# Fitting a nanobody to a bacterial molybdenum cofactor carrier

How can a binder grip a surface where small alanines and valines lie among charges of both signs? Burying a polar group costs it its contact with water, and small nonpolar side chains offer little area in return. That was the problem posed by a patch of helices and loops on a bacterial molybdenum cofactor carrier.

The target's sequence: MRCKKPATPSGSAPRPAPRCPTPRNLLPRSDVSLETIVSGGQTGVDRAALDVALALGLEAGGFCPRGRRAEDGRIPARYPLRETAARAYAERTRRNVHAADATIVLTQQAPTNGTALTLRTARAAGVPFRHVCLPATEDAVTATRRWLVQEEVRTLNVAGPRASEEPGVYDAAQAFLERVLKESGC

The starting nanobody: EVQLVESGGGVVQPGGSLRLSCAASGFTLSSNRNYWYRQAAGIERELIASIGSSGYTKYVDSVKGRFTISRDNSENTMYLQMNSLRAEDTGLYYCASYIRGPGRFAERYLYWGQGTLVTVSS

Predicted structure:
Amino acid sequence: MRCKKPATPSGSAPRPAPRCPTPRNLLPRSDVSLETIVSGGQTGVDRAALDVALALGLEAGGFCPRGRRAEDGRIPARYPLRETAARAYAERTRRNVHAADATIVLTQQAPTNGTALTLRTARAAGVPFRHVCLPATEDAVTATRRWLVQEEVRTLNVAGPRASEEPGVYDAAQAFLERVLKESGC
Amino acid sequence: EVQLVESGGGVVQPGGSLRLSCAASGFTLSSNRNYWYRQAAGIERELIASIGSSGYTKYVDSVKGRFTISRDNSENTMYLQMNSLRAEDTGLYYCASYIRGPGRFAERYLYWGQGTLVTVSS
């Protein structure tokens, strides 16, 4: 479960995806039965997951803290999240693990803080979980697709650090989720 | 009320076989993901086998080829056939099901049986 830092300093672009001449299909993959992505609505990985879900026409959801709190202020209303009773992040983190068929954690660095809580919660509850180090190899993308099929995941909880904890993590998580969930146009 | 009841544990010699049963009530096994876990003394429960609603099965490497998970939908019961048993297979064996409440974003929980003891010894 250990992640390595990106080869370049923060602010540098990750390795680009291979260029395709013309995308053939922009729809979600048909061999993956995923219907819903849930997250806590925080910046970084949480927000990337919700944005990918909306872009692919999947359902987006999950729990957020009372007041729709995130480090960048109030979570925009376009994200269809339900507030927990607590203002603290921990309650919504636990509820999101339980609201899904499985949990995936995306990090560029070793998990800390709320990301570590997500992993402990999933492990203690005995629910399927997977940790992926970003940027992901092709093998990790393929293994994630296989995992989603084998665990029959219809609702996926996506967790990871906020943008302030790991700069660039929003883009890295978005790229990974697109690689896993979109049909390739090549 | 959700219940899972394991049976079939016992004492067996190395190389022997046992068949564990997990009878479910209060829900339908075939509509959910189902699991066998084991727990040796002093360590965390370990997932060893699973069967999905579609019937797809998975095993950890340490039991592949020796253990078989199966389900009888008409009896709402799942099984673990354990062959070529070894001392390292000794432990409490739990069945579990991952069950979702009604409604959108309803919480899911892993429900457990009470466990059945398997002892592999000379």
């Amino acid at each position: 479960m250990r992640c390595k830092k990106p080869a370049t300093p923060s602010g540098s672009a990750p390795r680009p995806a291979p260029r395709c001449p013309t995308p053939r299909n922009l729809l979600p993959r048909s061999d993956v039965s995923l219907e819903t992505i849930v997250s806590g609505g925080q910046t970084g990985v949480d927000r990337a997951a919700l944005d990918v879900a909306l872009a692919l026409g999947l359902e987006a959801g999950g729990f957020c803290p009372r007041g729709r709190r995130a480090e960048d202020g109030r979570i925009p209303a376009r994200y269809p999240l339900r507030e927990t009773a607590a203002r603290a992040y921990a309650e919504r983190t636990r509820r999101n693990v339980h609201a899904a068929d499985a949990t995936i954690v995306l990090t560029q660095q070793a998990p800390t803080n709320g990301t570590a809580l997500t992993l402990r919660t999933a492990r203690a509850a005995g629910v399927p979980f997977r940790h992926v180090c970003l940027p992901a190899t092709e093998d990790a993308v393929t293994a994630t697709r296989r995992w989603l099929v084998q665990e029959e995941v219809r609702t996926l909880n996506v967790a990871g650090p906020r943008a302030s904890e790991e700069p660039g993590v929003y883009d890295a998580a978005q790229a990974f989720l697109e690689r896993v969930l979109k049909e390739s146009g090549c | 009320e959700v219940q899972l009841v394991e049976s079939g544990g016992g004492v067996v010699q190395p190389g022997g076989s046992l068949r564990l049963s997990c009878a479910a009530s209060g829900f339908t096994l075939s509509s959910n993901r189902n699991y066998w876990y084991r727990q040796a003394a002093g360590i965390e429960r370990e997932l060893i086998a699973s069967i999905g609603s579609s019937g797809y099965t998975k095993y950890v490497d340490s039991v592949k080829g020796r253990f078989t998970i199966s389900r009888d939908n008409s009896e709402n019961t799942m099984y673990l056939q354990m062959n070529s048993l070894r001392a390292e297979d000794t432990g409490l064996y739990y069945c579990a099901s991952y069950i979702r409440g009604p409604g959108r974003f309803a919480e899911r929980y892993l429900y457990w049986g009470q466990g059945t003891l398997v002892t592999v010894s000379s």

Every structure and binding outcome here came from a computer prediction, and none was measured. Residues are numbered sequentially along each chain, without an antibody numbering scheme. Each mutant was made from the running best and compared with it.

## Tyrosine in place of Glu107

The binder's Glu107, in the third binding loop, CDR3, lay against the target's Arg95 and His98 and formed a salt bridge with that arginine. With tyrosine there, the mutant was predicted to bind worse. No reliable bound arrangement emerged, so the lost charge pairing was only a plausible cause.

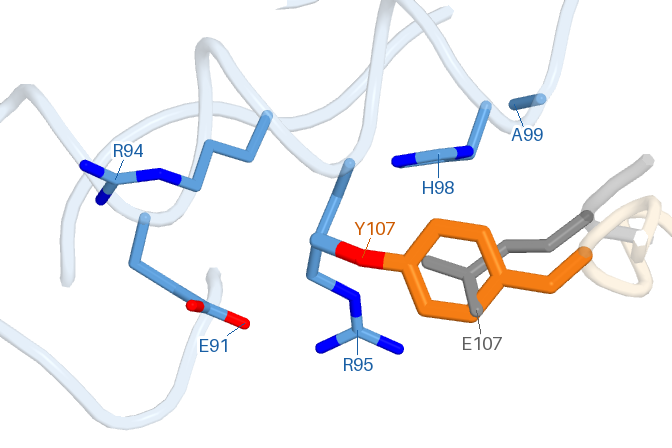
Tyrosine (orange) in place of the binder's Glu107 (gray), with target residues including Arg95 and His98 in blue. Dashes in these pictures mark polar contacts in a single prediction; some don't hold up in repeat predictions, and the text doesn't count them.

## Phenylalanine in place of Tyr35

In CDR1, the binder's Tyr35 only grazed the target's Pro128. Phenylalanine, which lacks its hydroxyl, was predicted to bind worse. This mutant could not be placed with confidence either. The hydroxyl may have mattered, but the faint original contact did not explain why.

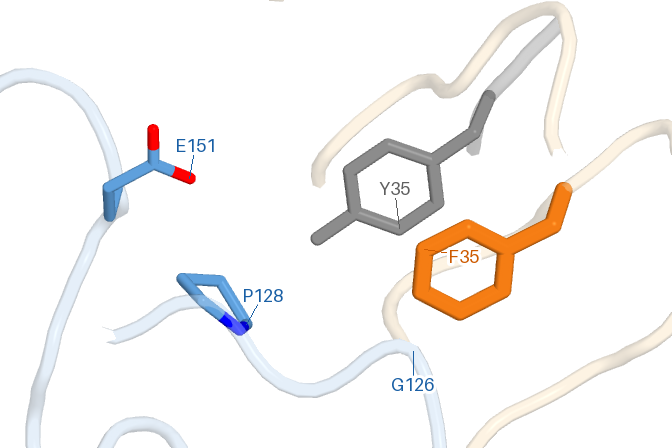
Phenylalanine in place of the binder's Tyr35, near the target's Gly126, Pro128 and Glu151.

## Arginine in place of Tyr98

The binder's Tyr98, in CDR3, hydrogen-bonded to the backbone of the target's Ala100 and rested on Asp101 and Val127. The arginine mutant was predicted to bind far better and became the running best.

Arginine kept the Ala100 and Val127 contacts and added a bond to the target's Val97 backbone. Elsewhere, the binder's Tyr35 now bonded to the backbone of the target's Gly126, and the binder's Glu107 reached the target's Phe63. Arginine's several hydrogen-bond donors probably suited a cluster of backbone carbonyls.

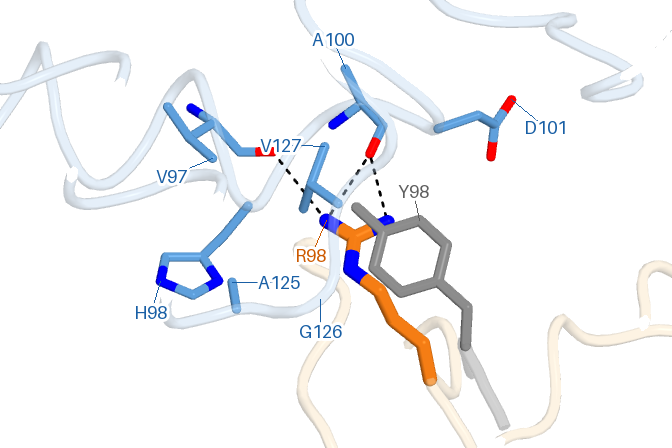
Arginine in place of the binder's Tyr98, among the target's Val97, Ala100, Asp101 and Val127.

## Glycine in place of Glu107

The binder's Glu107 now touched the target's Phe63, Arg95 and His98, with its salt bridge intact. Cutting it back to glycine gave a mutant predicted to bind far worse, with no dependable placement on the target. Glycine removed both charge and packing surface, and may also have loosened the loop.

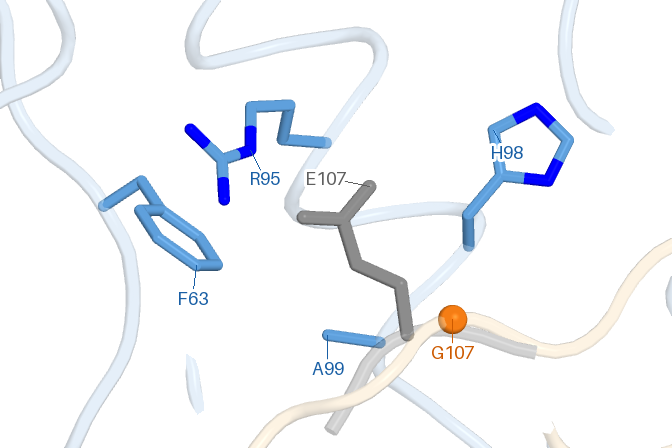
Glycine in place of the binder's Glu107, with the target's Phe63, Arg95 and His98.

## Methionine in place of Glu107

Methionine put a long, neutral side chain where the same glutamate paired with the target's Arg95. It was predicted to bind worse. It lay against the target's Arg95, His98 and Ala99, but lacked the salt bridge and the Phe63 contact. Together with tyrosine and glycine, this suggested that the negative charge mattered, and that bulk could make up only part of its loss.

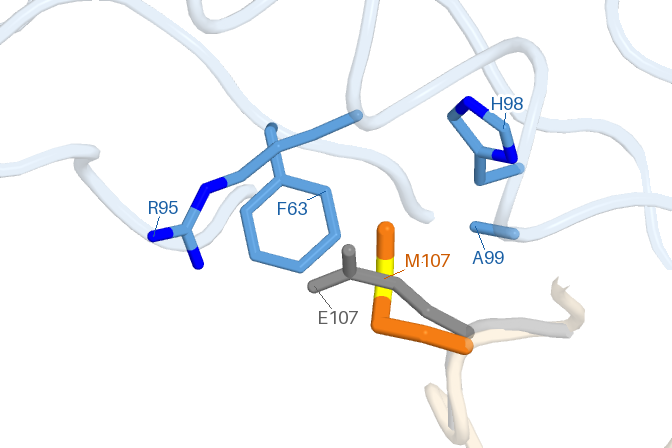
Methionine in place of the binder's Glu107, beside the target's Phe63, Arg95, His98 and Ala99.

## Histidine in place of Arg108

The binder's Arg108, in CDR3, held the target's His98 through backbone hydrogen bonds. It also bonded to the target's Ala99 backbone, touched Ala100 and formed a salt bridge with Asp101. Histidine here was predicted to bind far worse, and the modelled complex was too uncertain to read. Shorter and mostly neutral, histidine probably could not match arginine's reach or charge.

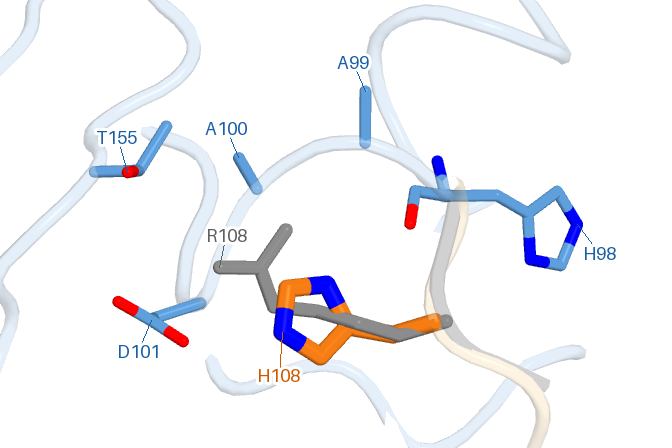
Histidine in place of the binder's Arg108, alongside the target's His98, Ala99, Ala100 and Asp101.

## Tyrosine in place of Arg33

From CDR1, the binder's Arg33 leaned on the target's Pro128 and held Glu151 by both a salt bridge and a bond to its backbone. The prediction was that tyrosine would bind worse. Of those contacts only the backbone bond survived, and the binder's Tyr35 stopped resting on the target's Gly126. Losing the charge pair was a likely part of the cost.

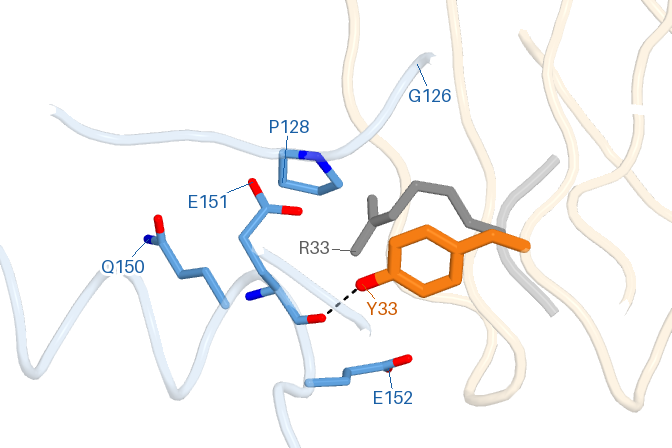
Tyrosine in place of the binder's Arg33, near the target's Gly126, Pro128 and Glu151.

## Threonine in place of Gly52

The binder's Gly52, in CDR2, scarcely reached the target's Glu152. With threonine, the design was predicted to bind far better, and this replacement was carried forward.

Threonine both hydrogen-bonded to Glu152 and sat against it, apparently filling a vacant spot with a suitable donor. The binder's CDR3 adjusted too: Phe105 left the target's Thr36 and Gly61 for Phe63, and Arg104 lost its salt bridge to the target's Glu59. The benefit may therefore not have been wholly local.

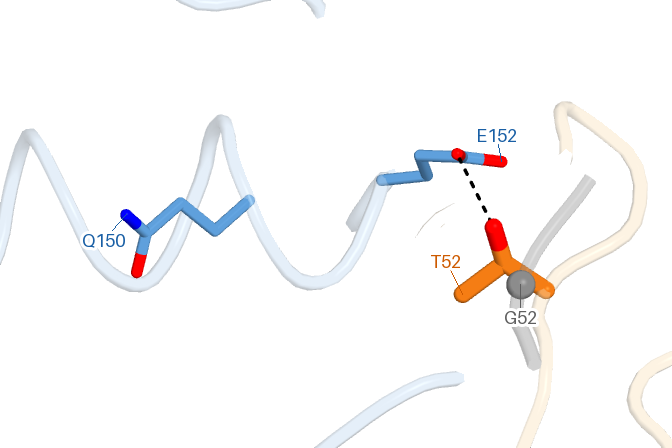
Threonine in place of the binder's Gly52, with the target's Gln150 and Glu152.

## Tyrosine in place of Leu110

Near the end of CDR3, the binder's Leu110 rested on the target's Ala125. The tyrosine mutant was predicted to bind far worse. It kept that contact and even bonded to the target's backbone at Ala125 and Gly126, but the nanobody shifted. The binder's Tyr35 lost its bond to the target's Gly126, and the binder's Arg108 lost one to the target's His98. The larger ring seemed to win its new bonds at the expense of the wider fit.

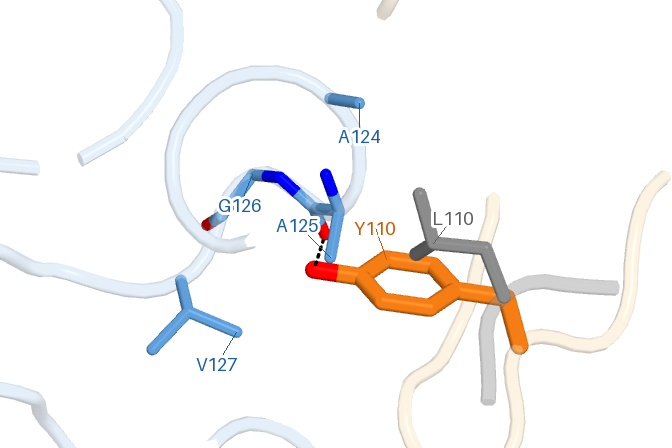
Tyrosine in place of the binder's Leu110, by the target's Ala125 and Gly126.

## Proline in place of Ser53

In the running best, the binder's Ser53 in CDR2 only brushed the target's Glu152. Proline was predicted to bind better, and it was kept. Its contact was just as faint, so contacts did not explain the gain. Proline restricts the backbone and may have steadied the loop in a useful shape.

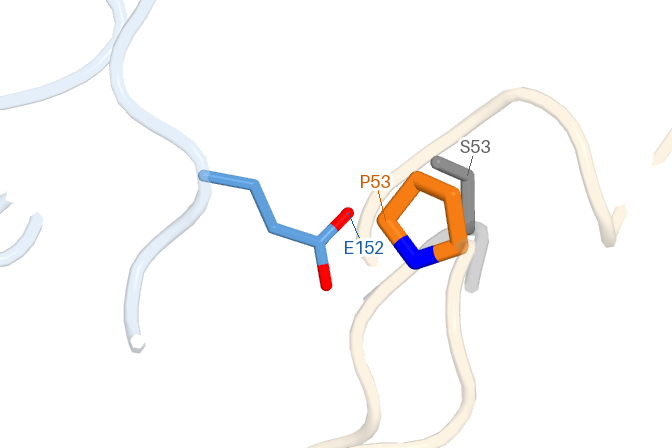
Proline in place of the binder's Ser53, near the target's Glu152.

## Lysine in place of Arg98

By now the binder's Arg98 bonded to the target's backbone at Val97, His98 and Ala100, and lay against Val127. Lysine carried the same charge, yet was predicted to bind far worse. The Val97 and Val127 contacts disappeared, the nanobody moved, and its Tyr35 let go of the target's Gly126. The position appeared to need arginine's flat, many-donor guanidinium group, beyond positive charge alone.

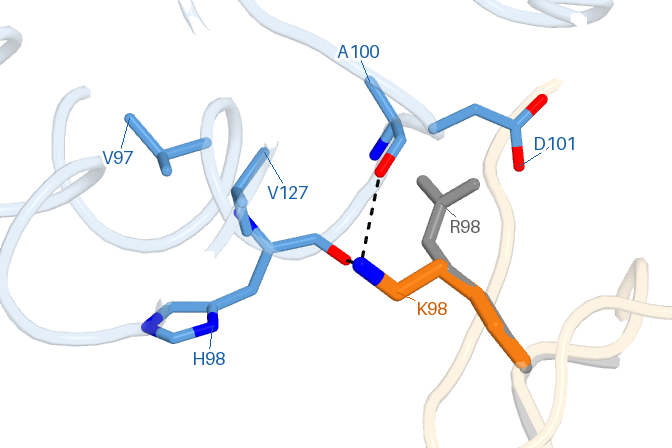
Lysine in place of the binder's Arg98, with the old binder laid onto the new pose near the target's Val97, His98, Ala100 and Val127.

## Isoleucine in place of Ser54

The binder's Ser54, in CDR2, bonded to the target's Glu152 through both backbone and hydroxyl. Putting isoleucine there left the mutant predicted to bind worse. The backbone bond remained, but nonpolar contact replaced the hydroxyl's bond, probably a poor trade beside a carboxylate.

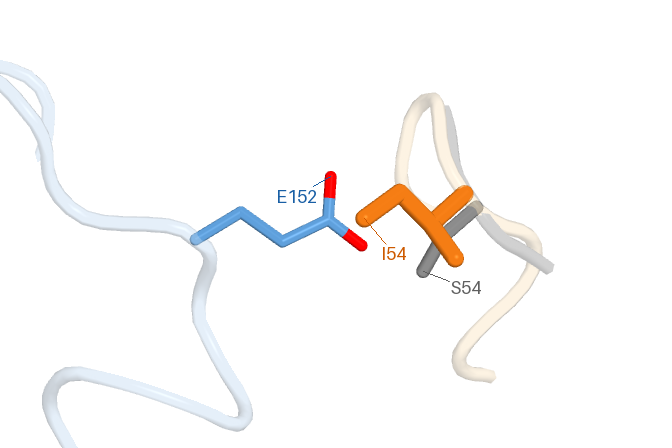
Isoleucine in place of the binder's Ser54, beside the target's Glu152.

## Lysine in place of Arg100

The binder's Arg100, in CDR3, had no lasting contact with the target. Lysine was predicted to bind about as well, so the running best stood. It found no steady partner either, and although some contacts elsewhere rearranged, this position seemed indifferent to the choice between these two basic residues.

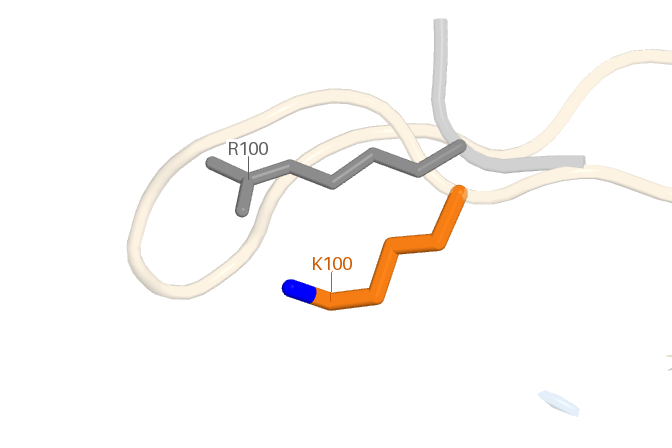
Lysine in place of the binder's Arg100, with no target residue near enough to draw.

## Phenylalanine in place of Tyr56

The binder's Tyr56, in CDR2, lay against the target's Gln150. With phenylalanine, predicted binding was essentially unchanged, and tyrosine stayed. The new ring made the same contact, suggesting that this hydroxyl contributed little.

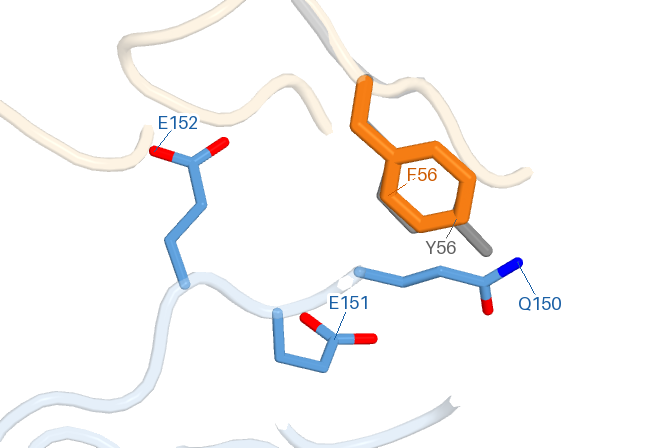
Phenylalanine in place of the binder's Tyr56, with the target's Gln150, Glu151 and Glu152.

## Threonine in place of Ser54

Threonine added a methyl group to the binder's Ser54, which still bonded to the target's Glu152. The mutant was predicted to bind about the same and was not adopted. It preserved both kinds of hydrogen bond and added some packing. Since threonine branches as isoleucine does, the comparison pointed to the hydroxyl as the useful feature.

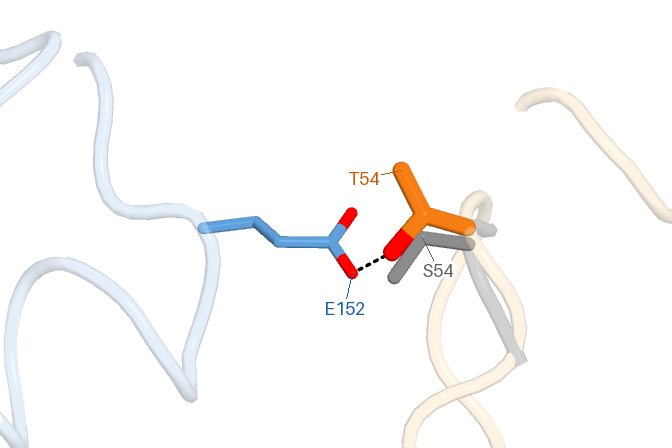
Threonine in place of the binder's Ser54, next to the target's Glu152.

## What this target wants from a binder

The overall best design carried threonine in place of Gly52, proline in place of Ser53 and arginine in place of Tyr98. It was predicted to bind far better than the start, with a confidently modelled interface.

Its sequence: EVQLVESGGGVVQPGGSLRLSCAASGFTLSSNRNYWYRQAAGIERELIASITPSGYTKYVDSVKGRFTISRDNSENTMYLQMNSLRAEDTGLYYCASRIRGPGRFAERYLYWGQGTLVTVSS

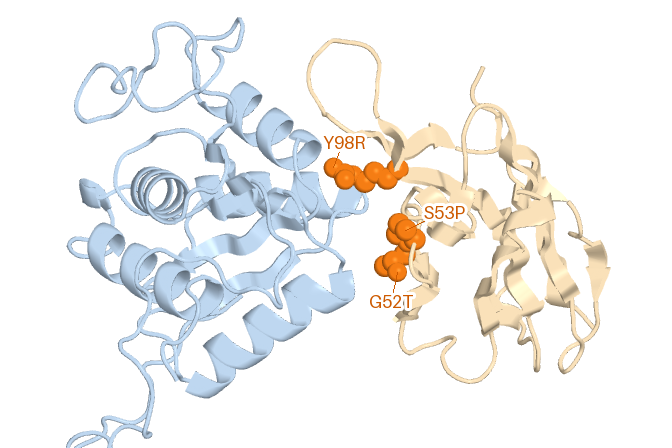
The whole final complex, with the target pale blue, the binder pale orange and the side chains that differ from the start as orange spheres.

The predictions favored hydrogen-bond donors aimed at the target's exposed backbone: binder Arg98 for target Val97, His98 and Ala100, and binder Tyr35 for target Gly126. They favored complementary charges, with binder Glu107 facing target Arg95 and binder Arg33 facing target Glu151, which also paired with the binder's untested Lys58. Arginine was preferred to histidine at binder position 108, although its final contacts were backbone bonds to the target's His98. Around the target's Glu152, the preference was for small hydroxyl side chains at binder positions 52 and 54 with proline between them, while either aromatic ring tried at 56 served against the target's Gln150.

The predictions argued against neutralizing the binder's Arg33 or Glu107, removing its hydroxyls at 35 or 54, treating lysine as equivalent to arginine at 98, and enlarging Leu110 to tyrosine, where new hydrogen bonds came with a displaced interface.